Biochemist: A loop proline ringed by the binder's aromatic side chains marks this site on large ribosomal subunit protein bL9, from the Parcubacteria group.

The target is: MKVILLAAVPGVGEKFAVKDVKGGYARNYLFPKKLAIPATPAALRDLAQKRAAWRKREEELAKHLRDIARALEGREFVFPVRVNAAGKVFGSVTKEMILRAMRDARLFTKERVDINIPHPLKEVGTHTVEVILKKGITARVRVVLQPQS

The starting minibinder is: GFGSPYAELVDEAETAEEVVNYLKRWMRFYGVAEHIIESLEKLVKETGDLRRYAEEAKRKVSLNIDEDDPLWELVEEIFARVFRRVDELLGQ

This is the structural model for those sequences.
């Protein structure tokens, strides 16, 4: 049967694609989960308008996220830290601390972001870390662990 | 009941490598950048920490899913199966 996808479903298709699927799969999984609707003549007439509105919103979001990434690129965030005699930081600088510093700088407010580091930072000096935004958009920032005087 | 056919594929994974390949496919599908996928793969190769790899994969995928998106139930089903399979492979 023909369905209109309301979300990107792996192995079936992308959001707002029209696809042929097995009727049992549609009725027992896709429709109850709100992942698709039947491709009725009425739904198909509405599809082009919904697709266009969705694409416009997605383009506006992508532009906004690229502006955030541009503002982040090469930016420096300094963390005063205490160190032991070996130069090791007492404690660590975590993803959450870095994210908070970025929000305090008002670089973003509602946007969900992640930091691509394997471990909390434990060494004095400059660390280049990657900030991950929605839509595969990324930026590189410098995180500086500076000994407290 | 019925699940997504692609969510159920991980139930048949017999090795850590099969779980990693399954998750790479999902990360690509949900728009995670290729160099991030590669970074996570290097991490799991260095540490052997398959559960941490799966947790990071979920975090990366989740960035690309709107809070109100009906896709959330599918994403939760996928990762619930993944975590269960990881635990089985680790002898839990």
């Amino acid at each position: 049967m023909k369905v209109i996808l309301l979300a990107a479903v792996p192995g079936v298709g992308e959001k707002f694609a029209v696809k042929d699927v097995k009727g049992g799969y549609a009725r027992n999984y896709l429709f109850p989960k709100k992942l698709a609707i039947p491709a009725t003549p009425a739904a198909l007439r509405d599809l082009a308008q919904k697709r266009a509105a969705w694409r416009k919103r997605e383009e506006e979001l992508a532009k906004h996220l690229r502006d955030i990434a541009r503002a982040l690129e090469g930016r420096e965030f300094v963390f005063p830290v205490r160190v032991n005699a070996a130069g090791k930081v007492f404690g660590s600088v975590t993803k959450e601390m870095i994210l908070r510093a970025m929000r305090d700088a008002r670089l973003f407010t509602k946007e969900r972001v992640d930091i691509n580091i394997p471990h909390p930072l434990k060494e004095v000096g400059t660390h280049t870390v990657e900030v991950i935004l929605k839509k595969g958009i990324t930026a590189r920032v410098r995180v500086v662990l500076q000994p407290q005087s | 009941g019925f699940g997504s056919p692609y969510a159920e594929l991980v139930d048949e994974a017999e090795t850590a490598e099969e779980v990693v390949n399954y998750l790479k496919r999902w990360m690509r599908f949900y728009g995670v950048a290729e160099h991030i996928i590669e970074s996570l793969e290097k991490l799991v190769k260095e540490t052997g920490d398959l559960r941490r790899y799966a947790e990071e994969a979920k975090r990366k995928v989740s960035l690309n899913i709107d809070e109100d998106d009906p896709l959330w139930e599918l994403v939760e089903e996928i990762f619930a199966r993944v975590f269960r399979r990881v635990d089985e492979l680790l002898g839990q």

Structural biologist: All the structures and binding effects here come from computation, not measurement.

Biochemist: Is Tyr6→Phe favourable or unfavourable for binding?

Structural biologist: Neither; it is predicted to be neutral. In binder helix 1, either ring rests on that proline, target Pro10, and Phe also reaches Gly11. The hydroxyl seems dispensable. The starting design remains the current lead, which changes only when a trial improves on it.

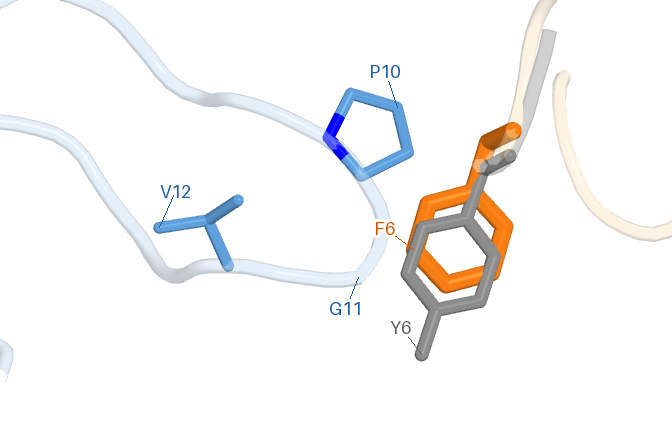
Tyr6→Phe beside target Pro10 and Gly11, with the old side chain gray, the new one orange and target residues blue. Throughout, dashed lines are the polar contacts of just the one model drawn; the text counts only contacts that most of the models share.

Biochemist: If I introduce Gly3→Ser + Phe29→Met, does binding go down?

Structural biologist: No, predicted binding holds steady. Loop position 3 only grazes the target either way. In helix 2, Met covers target Ala8, Val9 and Pro10 as Phe does, suggesting that a flexible hydrophobic chain can replace the ring.

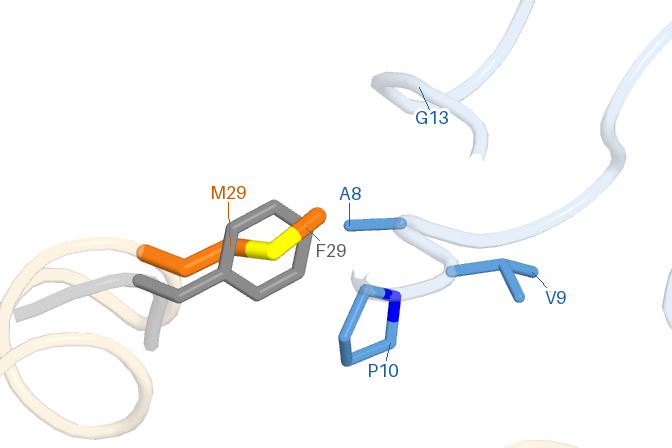
Phe29→Met beside target Ala8, Val9 and Pro10.

Biochemist: What does Ser4→His do to target engagement?

Structural biologist: No change is expected. This loop residue keeps its contact with target Tyr29, adding packing on Val9 and hydrogen bonds to Tyr25 and the Pro10 backbone. The contacts don't explain why that earns nothing.

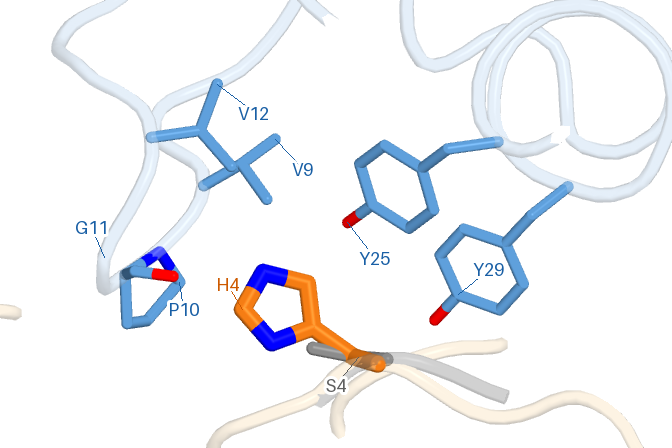
Ser4→His among target Val9, Pro10, Tyr25 and Tyr29.

Biochemist: Does Asp69→Met gain or lose affinity against the current lead?

Structural biologist: Neither; computed affinity is conserved. The loop Asp only brushes target Ala7, and Met finds no lasting partner. Small shifts elsewhere, including a salt bridge from binder Asp66 to target Lys15, bring no net benefit.

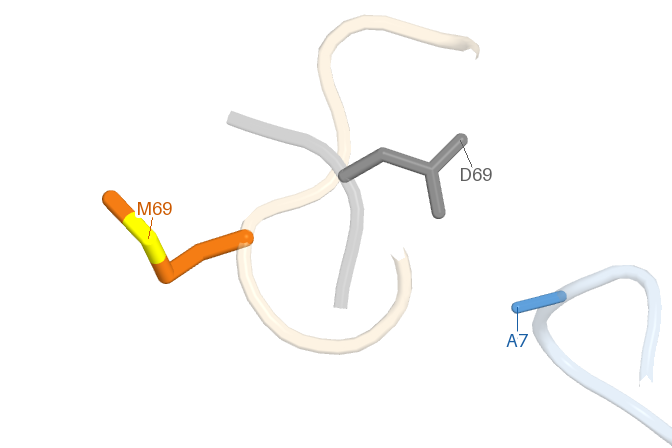
Asp69→Met near target Ala7.

Biochemist: Would Arg59→His + Glu77→Gly compromise the binder's hold?

Structural biologist: Yes, the modelled hold weakens. In helix 4, His escapes Arg's like-charge encounter with target Lys95 and lies against Asp114. But Gly loses the hydrogen bond to target Tyr29 and may destabilize helix 5. Either edit could be responsible.

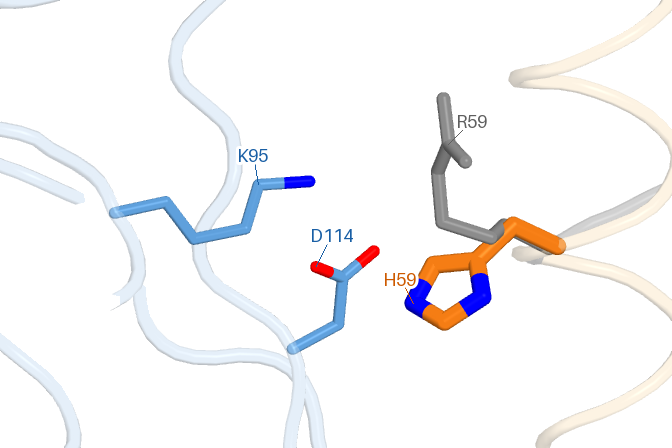
Arg59→His beside target Lys95 and Asp114.

Biochemist: Is Leu43→Trp favourable or unfavourable?

Structural biologist: Strongly favourable, by prediction. From helix 3, Leu touches target Pro118, whereas Trp spans both Pro118 and His119. The broad indole probably seats the helix better, since binder Gly31 and Ala33 now meet target Gly136, and binder His35 hydrogen-bonds to target Thr138. This variant becomes the current lead.

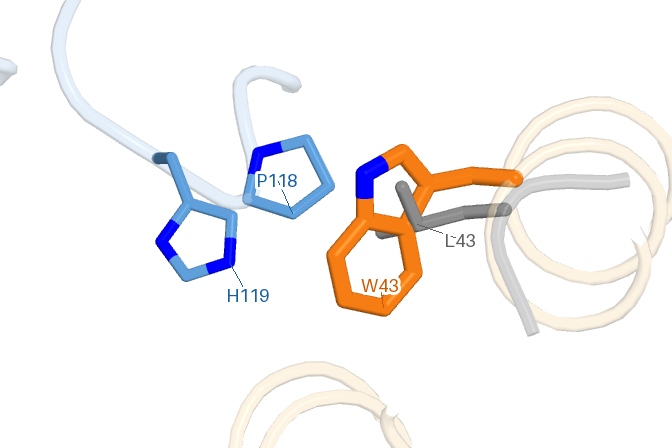
Leu43→Trp beside target Pro118 and His119.

Biochemist: If I add Asp66→Gln, does binding go down?

Structural biologist: Yes, predicted binding drops. Neutralizing this loop residue removes its salt bridge to target Lys134, and Gln hydrogen-bonds to target Arg57 and Glu58 instead. The contacts with target Gly136 and Thr138 gained alongside Trp43 also go, so the charge may help position the binder.

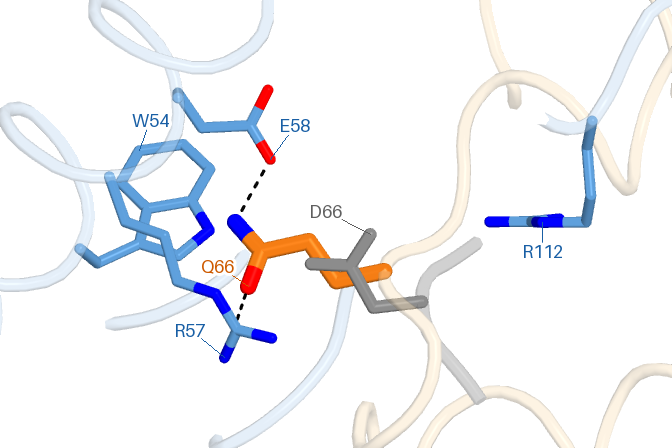
Asp66→Gln with target Arg57, Glu58 and Arg112, the old binder overlaid on the new pose.

Biochemist: What follows for engagement from Arg52→Glu + Leu74→Val?

Structural biologist: Predicted engagement is about the same. In helix 4, Glu gives up Arg's hydrogen bond to the target Pro118 backbone. In helix 5, Val settles against target Leu35, where Leu only skims Pro10 and Tyr29. The effects may cancel, or both may be small.

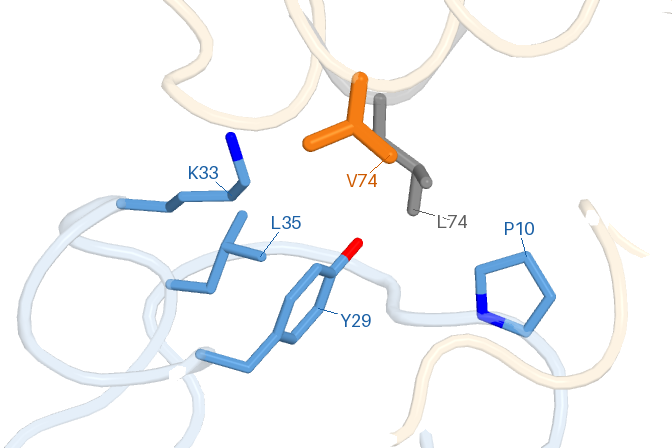
Leu74→Val near target Pro10, Tyr29 and Leu35.

Biochemist: Does the Arg59→His + Leu63→Asp variant gain or lose affinity?

Structural biologist: A severe loss is predicted, and no reliable bound arrangement emerges. In the current lead, Arg59 lies against target Asp114, while Leu63, also in helix 4, nestles among target Arg112, Val113, Ile132 and Leu133. Burying a carboxylate there is probably costly, though neither edit is tested alone.

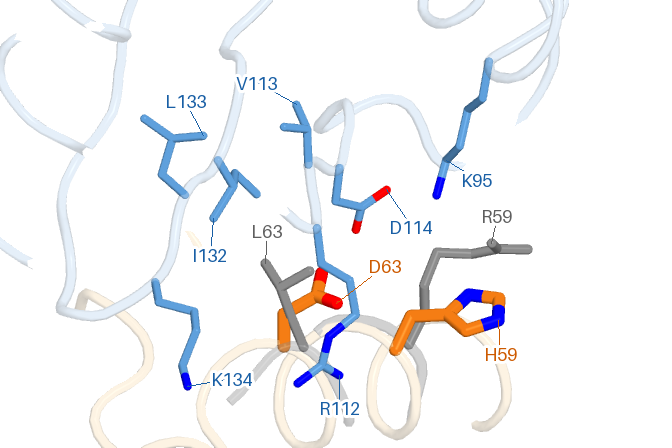
Arg59→His + Leu63→Asp with target Arg112, Val113, Asp114, Ile132 and Leu133.

Biochemist: Would Ser4→Asp + Ile65→Val compromise the hold?

Structural biologist: Unlikely; the modelled hold stays about the same. Asp largely loses Ser's contact with target Tyr29. Loop position 65 keeps its hydrogen bond to target Arg112, which uses the backbone and so plausibly tolerates a smaller side chain.

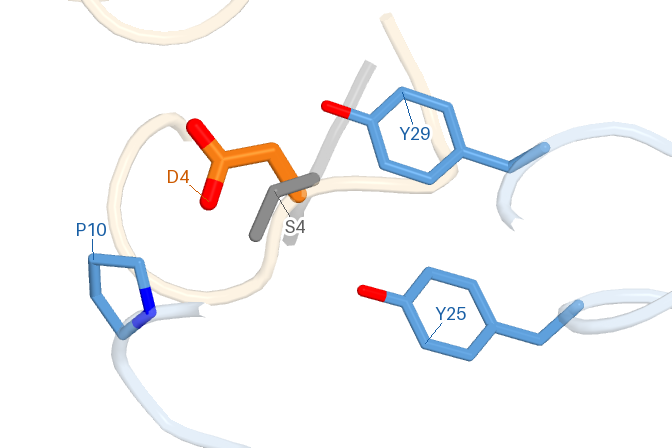
Ser4→Asp near target Tyr25 and Tyr29.

Biochemist: Is Glu73→Asp favourable or unfavourable?

Structural biologist: It looks neutral in the predictions. The shorter side chain on helix 5 loses its packing and salt bridge with target Lys33, so that pairing apparently contributes little. The preceding trial also tolerates losing the Glu73 bridge, though there binder Glu77 takes over target Lys33.

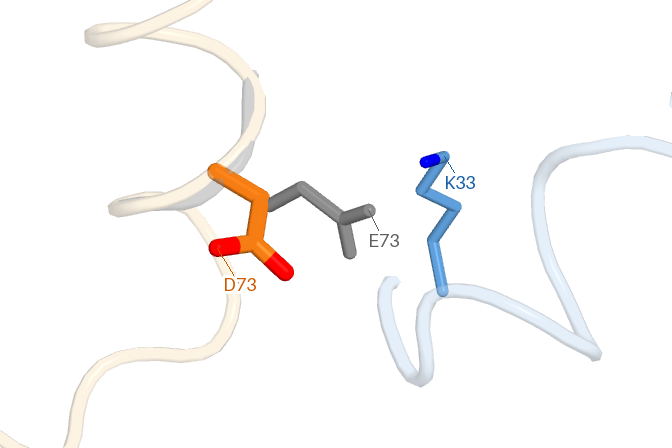
Glu73→Asp near target Lys33.

Biochemist: If I introduce Leu63→Gln + Ile65→Trp, does binding go down?

Structural biologist: Yes, predicted binding drops sharply, with no trustworthy placement of the binder. Both original residues make backbone hydrogen bonds to target Arg112. Trp may crowd that region, but this second large loss with a polar residue at 63 suggests that Leu's hydrophobic packing matters.

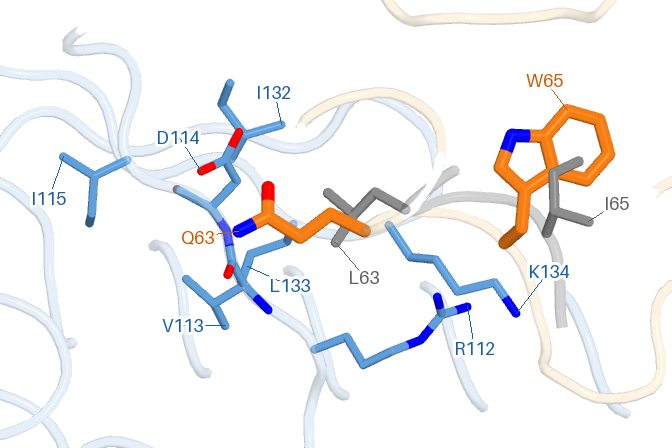
Leu63→Gln + Ile65→Trp overlaid on the earlier pose, with target Arg112, Val113, Ile132 and Leu133.

Biochemist: What would Phe2→Asp mean for engagement?

Structural biologist: No change is predicted. In the opening loop, Phe scarcely reaches target Lys33 and Asp scarcely reaches Tyr29, which probably explains the tolerance for such different chemistry.

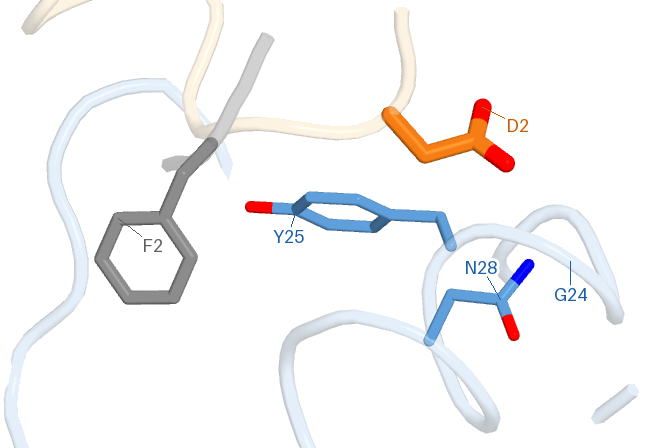
Phe2→Asp with target Tyr25 and Asn28, the old binder overlaid on the new pose.

Biochemist: Does Ile36→Trp + Leu71→Phe gain or lose affinity?

Structural biologist: It loses a great deal of computed affinity. Ile36 in helix 3 fits against target Asn116, Glu130, Ile132 and Thr138. Trp hydrogen-bonds to Glu130 but leaves Asn116, and neighbouring binder residues lose their links to target Gly136 and Thr138. In helix 5, Phe trades target Ala8 for Pro10 and Leu35. Excess bulk is a plausible cause at either position.

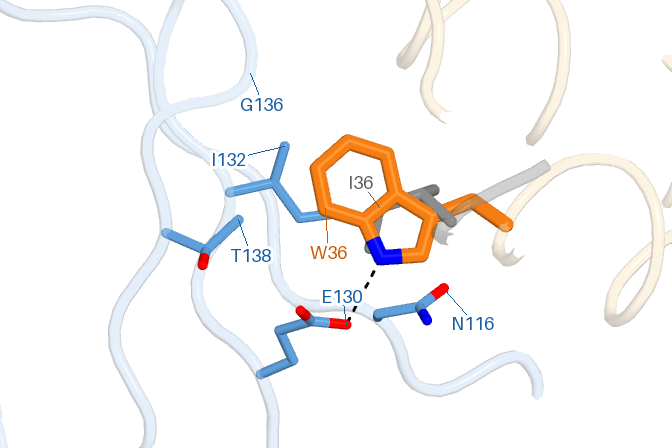
Ile36→Trp among target Asn116, Glu130, Ile132 and Thr138.

Biochemist: Would Ser39→Thr compromise the hold?

Structural biologist: Yes, the hold is expected to weaken. Ser in helix 3 hydrogen-bonds to target Asn116, which Thr hardly touches. The added methyl may shift the helix, because contacts with target Gly136 and Thr138 are lost too, even as binder Trp43 gains a hydrogen bond to target His119.

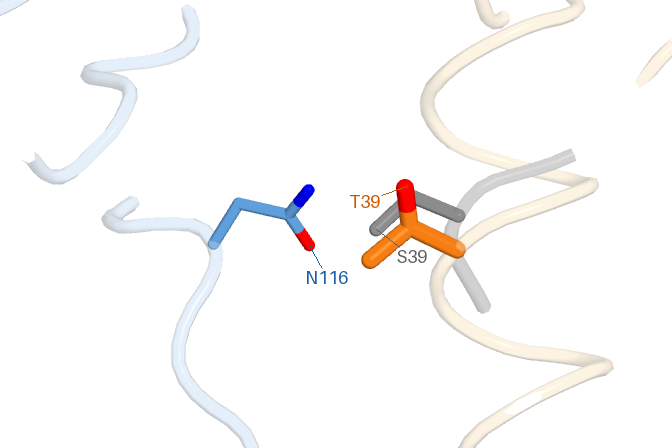
Ser39→Thr beside target Asn116.

Biochemist: Is Trp26→Leu + Leu71→Ala favourable or unfavourable?

Structural biologist: Favourable, by prediction, and both edits are kept. Leu26 in helix 2 still rests on target Pro10, while Ala71 gives up most packing on target Ala7 and Ala8. Binder Phe29 now reaches target Gly13, and binder Leu74 reaches target Val9. Smaller side chains may let that target loop settle closer, but neither edit can be credited alone.

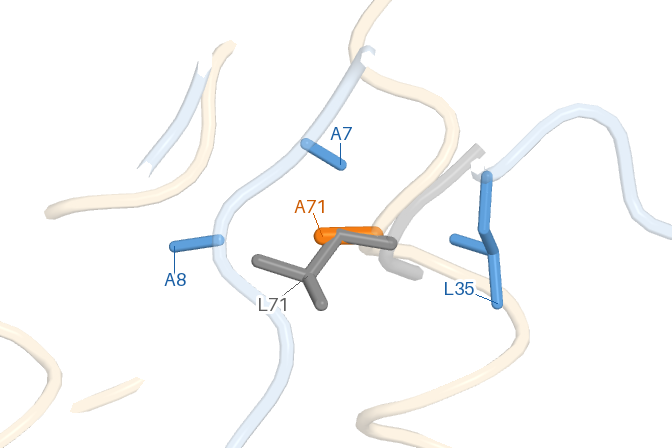
Leu71→Ala near target Ala7, Ala8 and Leu35.

Biochemist: Which design ranks highest overall?

Structural biologist: The one carrying Trp26→Leu + Leu43→Trp + Leu71→Ala, predicted to bind far better than the start: GFGSPYAELVDEAETAEEVVNYLKRLMRFYGVAEHIIESLEKWVKETGDLRRYAEEAKRKVSLNIDEDDPAWELVEEIFARVFRRVDELLGQ

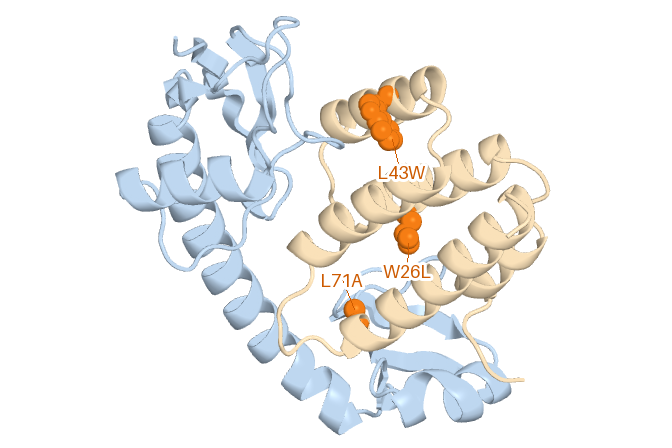
The final complex, with the target pale blue, the binder pale orange and the changed side chains as orange spheres.

Biochemist: So what does this target want from a binder?

Structural biologist: The predictions favour a broad aromatic at binder position 43, over target Pro118 and His119, and aliphatic side chains at 36 and 63, against target Ile132. They favour a small hydrogen-bonding Ser39 for target Asn116 and an acidic Asp66 for target Lys134. Around target Pro10, they prefer hydrophobic cover from binder positions 6, 26, 29 and 30, with the smaller Leu26 and Ala71 together.

Binder positions 2, 4, 69 and 73 tolerate the edits tried. The predictions argue against branching at 39 or removing the charge at 66. On the evidence of paired edits, they also disfavour polar residues at 63, extra bulk at 36 and 71, and His59 combined with Gly77.